The target is a DUF3757 domain-containing protein from Pseudomonadota.

Target sequence: MKAVFMVMILATIPSHALATSFCERMLLDPEVPAGLDGSYEIVGKDPATGAAYTGTLVLGIGKDSYAITRTTGADIVNGDAWMESCGMDKIKALVVRYYTKPVTEMSCALDADGDNYYRATCRTHQVGQKRLGLEAWFQRP

Starting minibinder sequence: EAEEVERMRQLVIEIRLNLAVYGDPEDPEVQRLYAELRAIAAGLTDPEARKEGRALVERAKEYIAQ

Co-folded model of the target and the binder:
């Protein structure tokens, strides 16, 4: 009766620890990613009205975050942005907060065009919004 | 025809946005938006509206070709 010595307990990894996705705000680092500051052309769709808009955006390096000035027609909206690292795979996203009433928060995927200028694709990430807010950024050379 | 041209400006912005988000010029929503854009342009009669309408159609074509 030697079967008792074969007690190999397969440790089940708690599904919550592996399946839980969370984001951590990254410290501001102008080199990670490098060259994100500057001027952008933007296009978007307003989650409140569904109206399409176009404009410009300046992303500056602030003290603890990027500073945003967005201009769409006569409207000027200020905001801030920071990088987050999400989940076990460390997926990077740019989080954008516009100081609208109420505040508009977006999560952006970053990419580059063929000349290594940044592009961002941003979506509202708050549950319960009537319409999905969308905004695309195209860094100016 | 100011309302028609404003709708065309909105359509061009939506085309650019959808191409950025989905990345497919053959996307059915992009094709639908482009068809509406062309239909409005074809119906314009005012010379200044027709001029802007042609420019907006060309702008959309440039985005789709990228």
């Amino acid at each position: 009766m030697k079967a008792v010595f074969m007690v190999m307990i397969l440790a089940t990894i708690p599904s919550h620890a592996l399946a839980t996705s969370f984001c951590e705000r990254m410290l501001l680092d102008p080199e990670v990613p490098a060259g994100l500051d500057g001027s952008y052309e933007i296009v978007g769709k307003d989650p409140a009205t569904g109206a399409a808009y176009t404009g410009t955006l300046v992303l500056g390096i602030g003290k603890d975050s990027y500073a945003i000035t967005r201009t769409t027609g006569a409207d000027i909206v200020n905001g801030d942005a920071w990088m987050e690292s999400c989940g076990m795979d460390k997926i990077k996203a740019l989080v954008v907060r516009y100081y609208t009433k109420p505040v508009t928060e977006m999560s952006c995927a970053l990419d580059a065009d063929g000349d290594n200028y940044y592009r961002a694709t941003c979506r509202t990430h708050q549950v319960g919004q009537k319409r999905l807010g969308l905004e695309a950024w195209f860094q100016r050379p | 025809e100011a309302e028609e041209v404003e709708r065309m400006r909105q359509l061009v912005i939506e085309i650019r946005l959808n191409l950025a988000v989905y990345g497919d010029p053959e996307d059915p929503e992009v094709q639908r938006l482009y068809a509406e854009l062309r239909a409005i342009a074809a119906g314009l009669t005012d010379p200044e509206a027709r001029k802007e309408g042609r420019a907006l159609v060309e702008r959309a074509k440039e985005y789709i070709a990228q």

Every structure and binding effect described here is a computational prediction, not a measurement.

## Mutant 1

Here's the takeaway for I13Y with G43D: predicted binding deteriorates sharply against the template, meaning the best design so far, here the starting binder. Binder I13, on helix 1, rests against target strand residues V43, A52, Y53 and T54, while binder G43, on helix 2, makes no lasting contact. The mutant cannot be placed reliably. Tyrosine may be too bulky, though the new aspartate could also contribute.

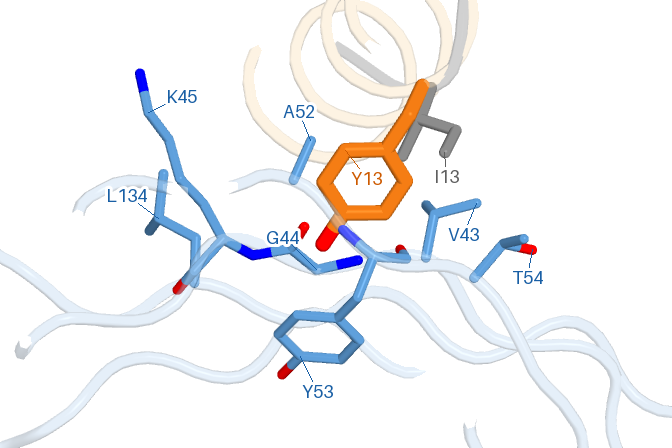
I13Y is overlaid on the template's pose near target V43, A52, Y53 and T54, with the old side chain gray, the new one orange and target residues blue. These views use one predicted model apiece and draw its polar contacts as dashes; a bond that most other predictions lack is treated as absent in the text.

## Mutant 2

If you make Q10W, R16M and V21Y, predicted binding goes far down. In the template, Q10 hydrogen-bonds to the backbone of target A52, R16 forms a salt bridge with target E41, and V21 grazes target T121 and R123. No dependable binding mode emerges. Methionine cannot keep the salt bridge, and two new aromatic rings may crowd the interface.

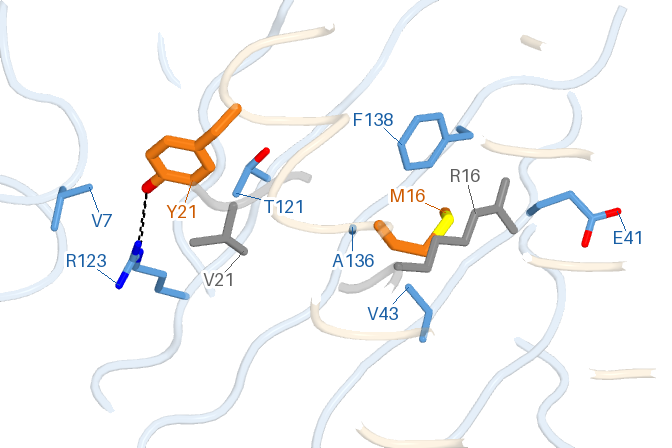
R16M and V21Y are shown with target E41, V43, T121, R123 and F138.

## Mutant 3

If the binder undergoes V21M and A39S, its complex is expected to form much more readily. Where valine only brushed target T121 and R123, M21 settles against both. Its longer, flexible side chain plausibly reaches the threonine methyl and the arginine's hydrocarbon stem. Binder position 39, on helix 2, has no stable contact before or after, so V21M is the likelier cause, though it is not tested alone. This mutant becomes the template.

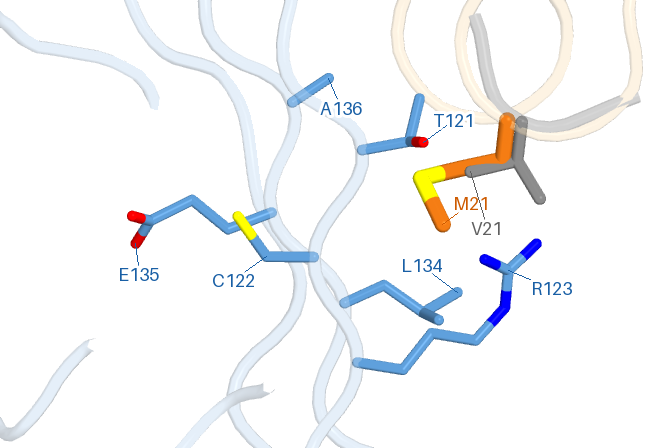
V21M is shown with target T121, R123 and L134.

## Mutant 4

With R16L and L17N, the modelled association deteriorates greatly. Template L17 lies against target V43, G44, K45, L134 and E135. The mutant's placement is uncertain, but a polar amide probably suits this contact poorly, since shielding it from water is costly without hydrogen-bond partners. R16L also removes the charge that pairs with target E41.

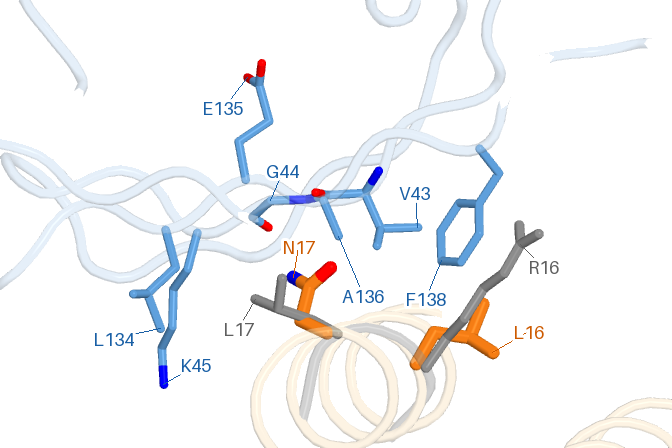
L17N and R16L are overlaid on the template's pose near target V43, K45, L134 and F138.

## Mutant 5

The takeaway for L33M, K51E and R59E is that predicted binding improves. Binder position 33 is on helix 2, positions 51 and 59 are on helix 3, and none steadily touches the target before or after. Binder Q10 loses its packing against target A52 but keeps its hydrogen bond. These contacts do not explain the gain; altered helix packing or a more negative charge might. All three substitutions join the template.

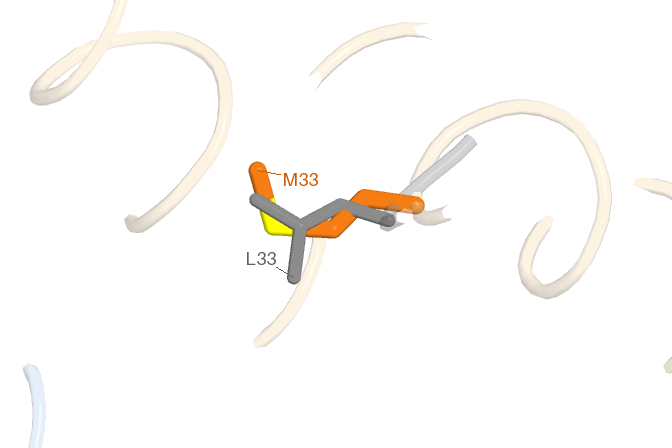
L33M is shown, with no target residue close enough to draw.

## Mutant 6

Make I13T, L17S and A20V, and predicted binding drops steeply. Two large hydrophobic binder residues around target V43 become smaller and polar, while binder A20, which touches target F138, gains a branched side chain. Lost nonpolar packing is a reasonable explanation, although there is no trustworthy complex to confirm it.

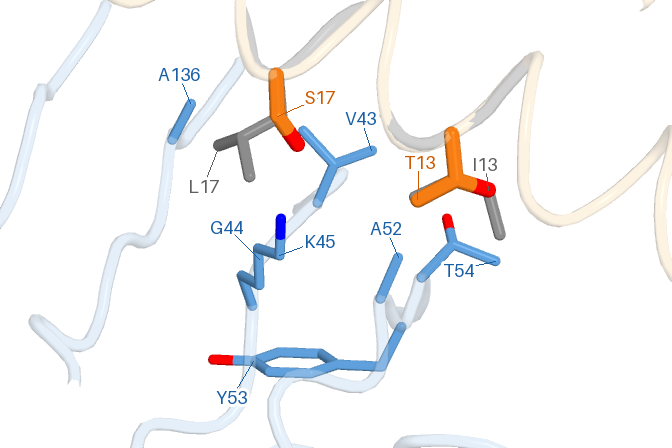
L17S and I13T are overlaid on the template's pose near target V43, G44, K45 and Y53.

## Mutant 7

After I13W and R16W, the complex is expected to form far less readily. Template I13 and R16 both lean on target V43, and R16 also reaches target E41 and F138. The mutant finds no convincing orientation. Two indole rings about a helical turn apart may not fit against the strands, and neither supplies a positive charge.

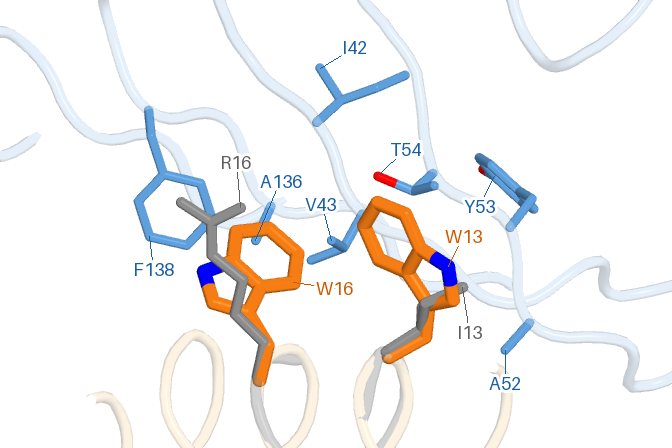
I13W and R16W are overlaid on the template's pose near target V43, T54 and F138.

## Mutant 8

With Q10M, R16Q and Y22L, the computed association weakens greatly. Methionine cannot reproduce the side-chain hydrogen bonding of binder Q10, which engages target A52, and neutral glutamine cannot form a salt bridge with target E41. Binder Y22 only skims target R123 and L134. The polar losses therefore look more important, but the mutant's position on the target is unresolved.

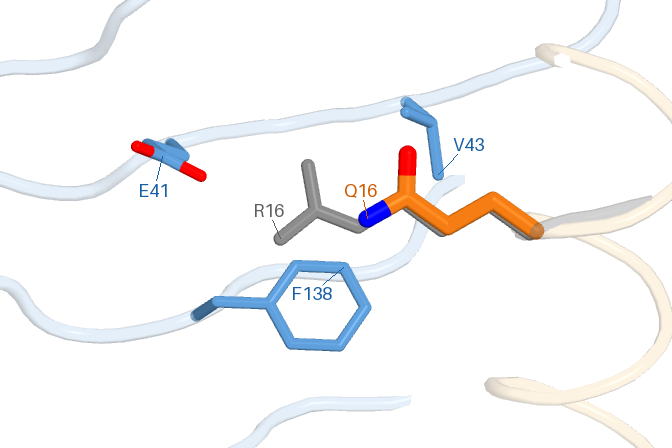
R16Q is overlaid on the template's pose near target E41, V43 and F138.

## Mutant 9

Here's the takeaway for I13T, N18H and M21V: predicted binding deteriorates severely. Binder T13 keeps target V43 and A52 but loses Y53 and T54. V21 only grazes target T121, R123 and L134, and binder R16 loses its packing against target V43. Binder position 18 has no lasting contact either way. Shortening two side chains appears to loosen the interface at separate points.

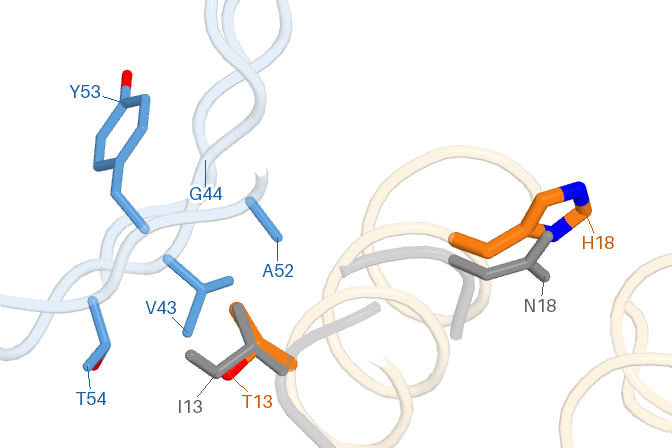
I13T and N18H are shown with target V43, A52, Y53 and T54.

## Mutant 10

If you make I13V and L17K, predicted binding falls a long way. Valine trims a carbon from the side chain facing target A52, Y53 and T54. Lysine puts a positive charge where leucine met target V43, K45 and L134. No reliable complex results, perhaps because that charge would be partly buried beside another lysine.

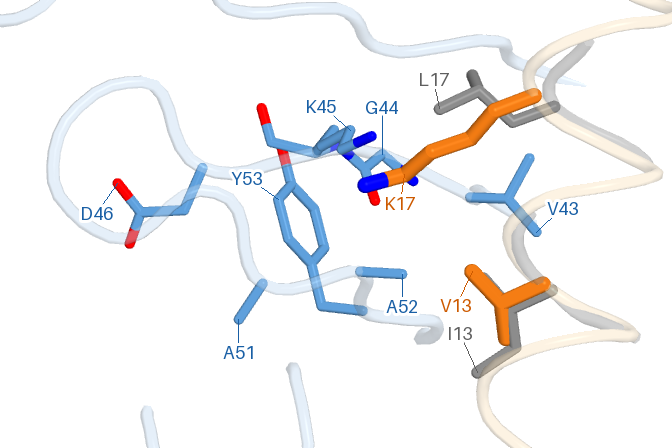
L17K and I13V are overlaid on the template's pose near target V43, K45 and A52.

## Mutant 11

If the binder undergoes I13Y, R16H and L17Y, its complex is predicted to form much less readily. All three template residues meet target V43, and all become rings. The binding geometry is unclear, but crowding is plausible. Histidine, shorter than arginine and mostly neutral, is also an unlikely partner for target E41.

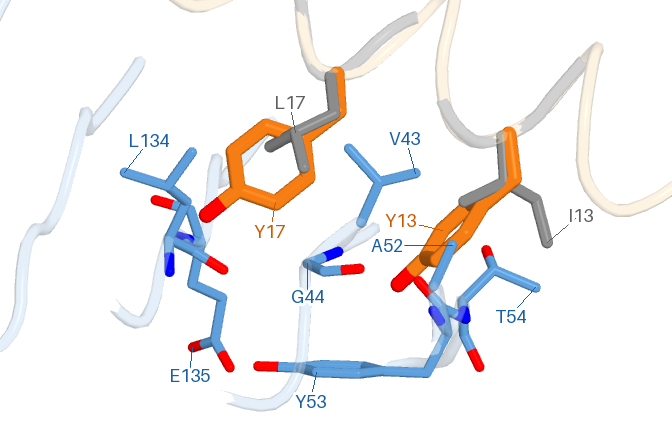
L17Y and I13Y are overlaid on the template's pose near target V43, Y53 and L134.

## Mutant 12

With Q10W, I13F and E14V, the modelled association deteriorates sharply. Template E14 forms a salt bridge with target K45 and touches target A52, which binder Q10 and I13 also contact. The mutant has no well-defined placement. Valine removes the charge pair, and the two aromatics may overfill the space around target A52.

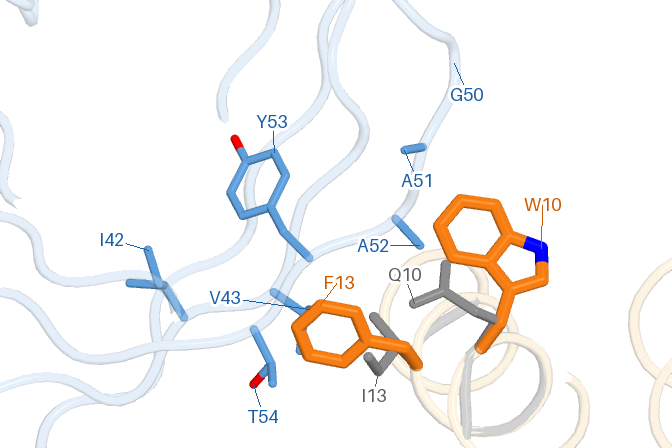
I13F and Q10W are overlaid on the template's pose near target V43, A52 and T54.

## Mutant 13

For N18H, M21V and L37A, the takeaway is that predicted binding deteriorates. Valine again makes only glancing contact with target T121 and R123, although binder Q10 regains its packing against target A52. Binder positions 18 and 37 have no stable target contact before or after. The decline fits a preference for methionine's reach. It is milder than in mutant 9, which has I13T instead of L37A, suggesting that I13T carries its own cost.

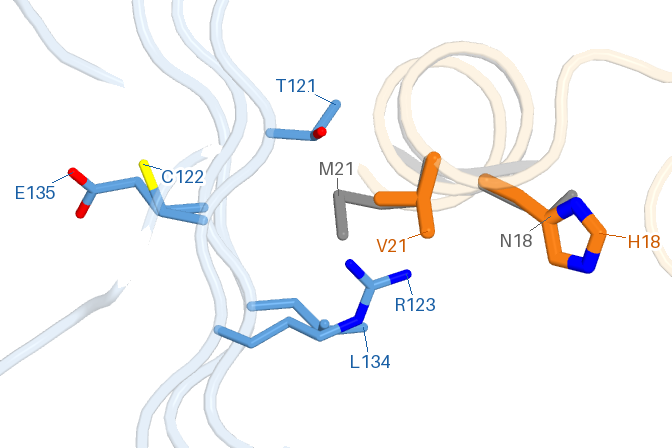
M21V and N18H are shown with target T121, R123 and L134.

## Mutant 14

Make R16E and L17W, and predicted binding goes far down. The charge reversal would turn attraction to target E41 into repulsion, while tryptophan probably exceeds the space leucine fills between target V43 and L134. Either could explain why the mutant lacks a credible binding mode.

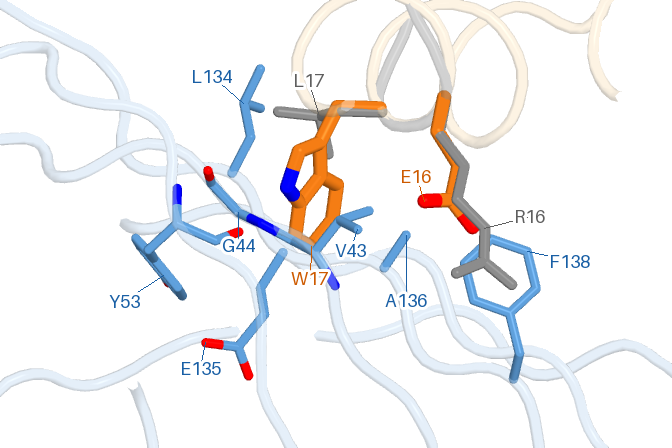
L17W and R16E are overlaid on the template's pose near target V43, L134 and F138.

## Mutant 15

After I13R, A20D and M21R, the complex is expected to form far less readily. Three nonpolar binder side chains become charged. In the template's arrangement, R13 would face target V43, D20 the ring of target F138, and R21 the like charge of target R123. Each pairing looks unfavorable, though the mutant cannot be positioned with confidence.

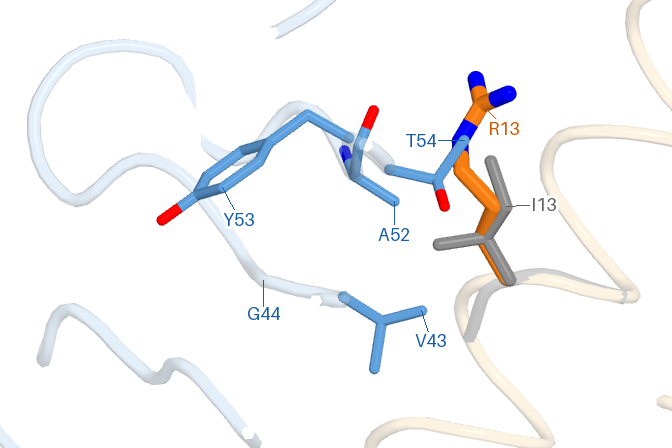
I13R is overlaid on the template's pose near target V43, A52, Y53 and T54.

## Mutant 16

With R16L and A20E, the computed association weakens severely. Binder L16 still touches target V43 but loses E41 and F138, and binder I13 loses target Y53. Meanwhile E20 keeps alanine's contact with target F138, adds target A136 and forms a salt bridge with target R119. The new charge pair apparently cannot make up for the losses.

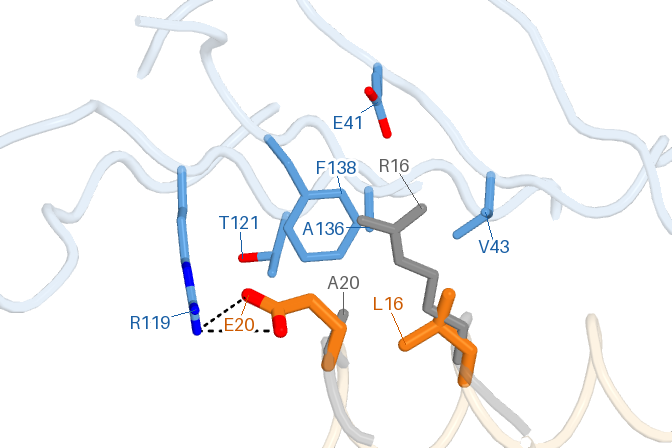
A20E and R16L are shown with target E41, V43, R119 and F138.

## Mutant 17

Here's the takeaway for E14P and R16P: predicted binding deteriorates greatly. These substitutions remove the partners of target K45 and E41, and no dependable complex emerges. Proline also lacks the backbone NH needed for helical hydrogen bonding, so two of them probably distort helix 1.

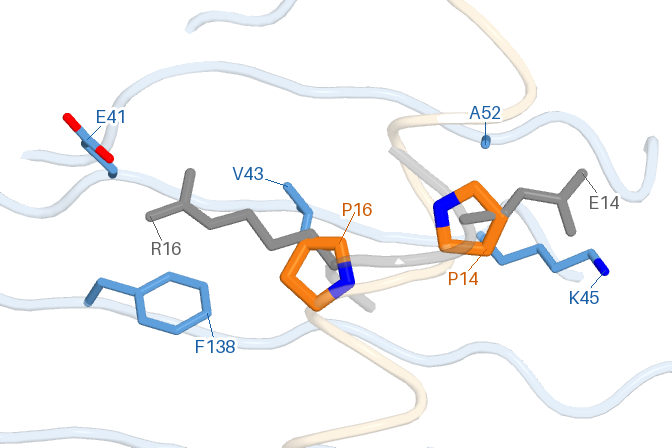
E14P and R16P are overlaid on the template's pose near target E41 and K45.

## Mutant 18

If you make Q10N and I13N, predicted binding drops steeply. Binder N10, one methylene shorter than glutamine, loses the hydrogen bond to target A52. N13 retains target T54 but gives up V43, A52 and Y53. Asparagine seems too short at the first position and too polar at the second.

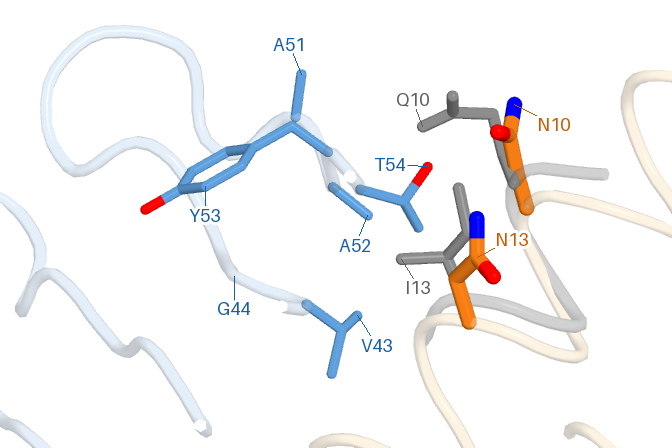
I13N and Q10N are shown with target V43, A52, Y53 and T54.

## What the predictions favor

The best design is mutant 5, carrying V21M, L33M, A39S, K51E and R59E. It is predicted to bind far better than the start, with a confidently modelled interface.

Final sequence: EAEEVERMRQLVIEIRLNLAMYGDPEDPEVQRMYAELRSIAAGLTDPEAREEGRALVEEAKEYIAQ

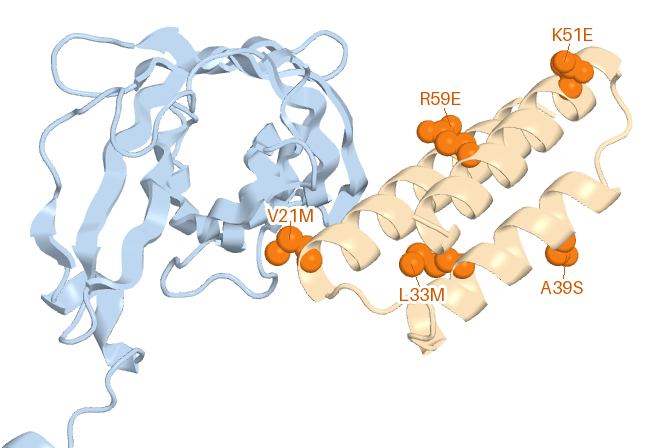
The final complex is shown with the target pale blue, the binder pale orange and side chains that differ from the start as orange spheres.

The predictions favor a binder that lays helix 1 against the target's strands, with medium-sized aliphatic side chains at the center. Binder I13 covers target V43 and A52 through T54, and L17 spans target V43 through K45, L134 and E135. Farther along, small A20 meets target F138, and long, flexible M21 reaches target T121 and R123.

Around this center, they favor keeping three polar contacts: binder R16 with target E41, binder E14 with target K45, and binder Q10 with the backbone of target A52. Helices 2 and 3 accommodate several substitutions away from the interface.

They disfavor mutants with aromatic, polar or charged residues at binder positions 13 and 17, replacement of R16, valine at position 21, or proline within helix 1. Because every mutant combines substitutions, each of these single-position preferences remains an inference.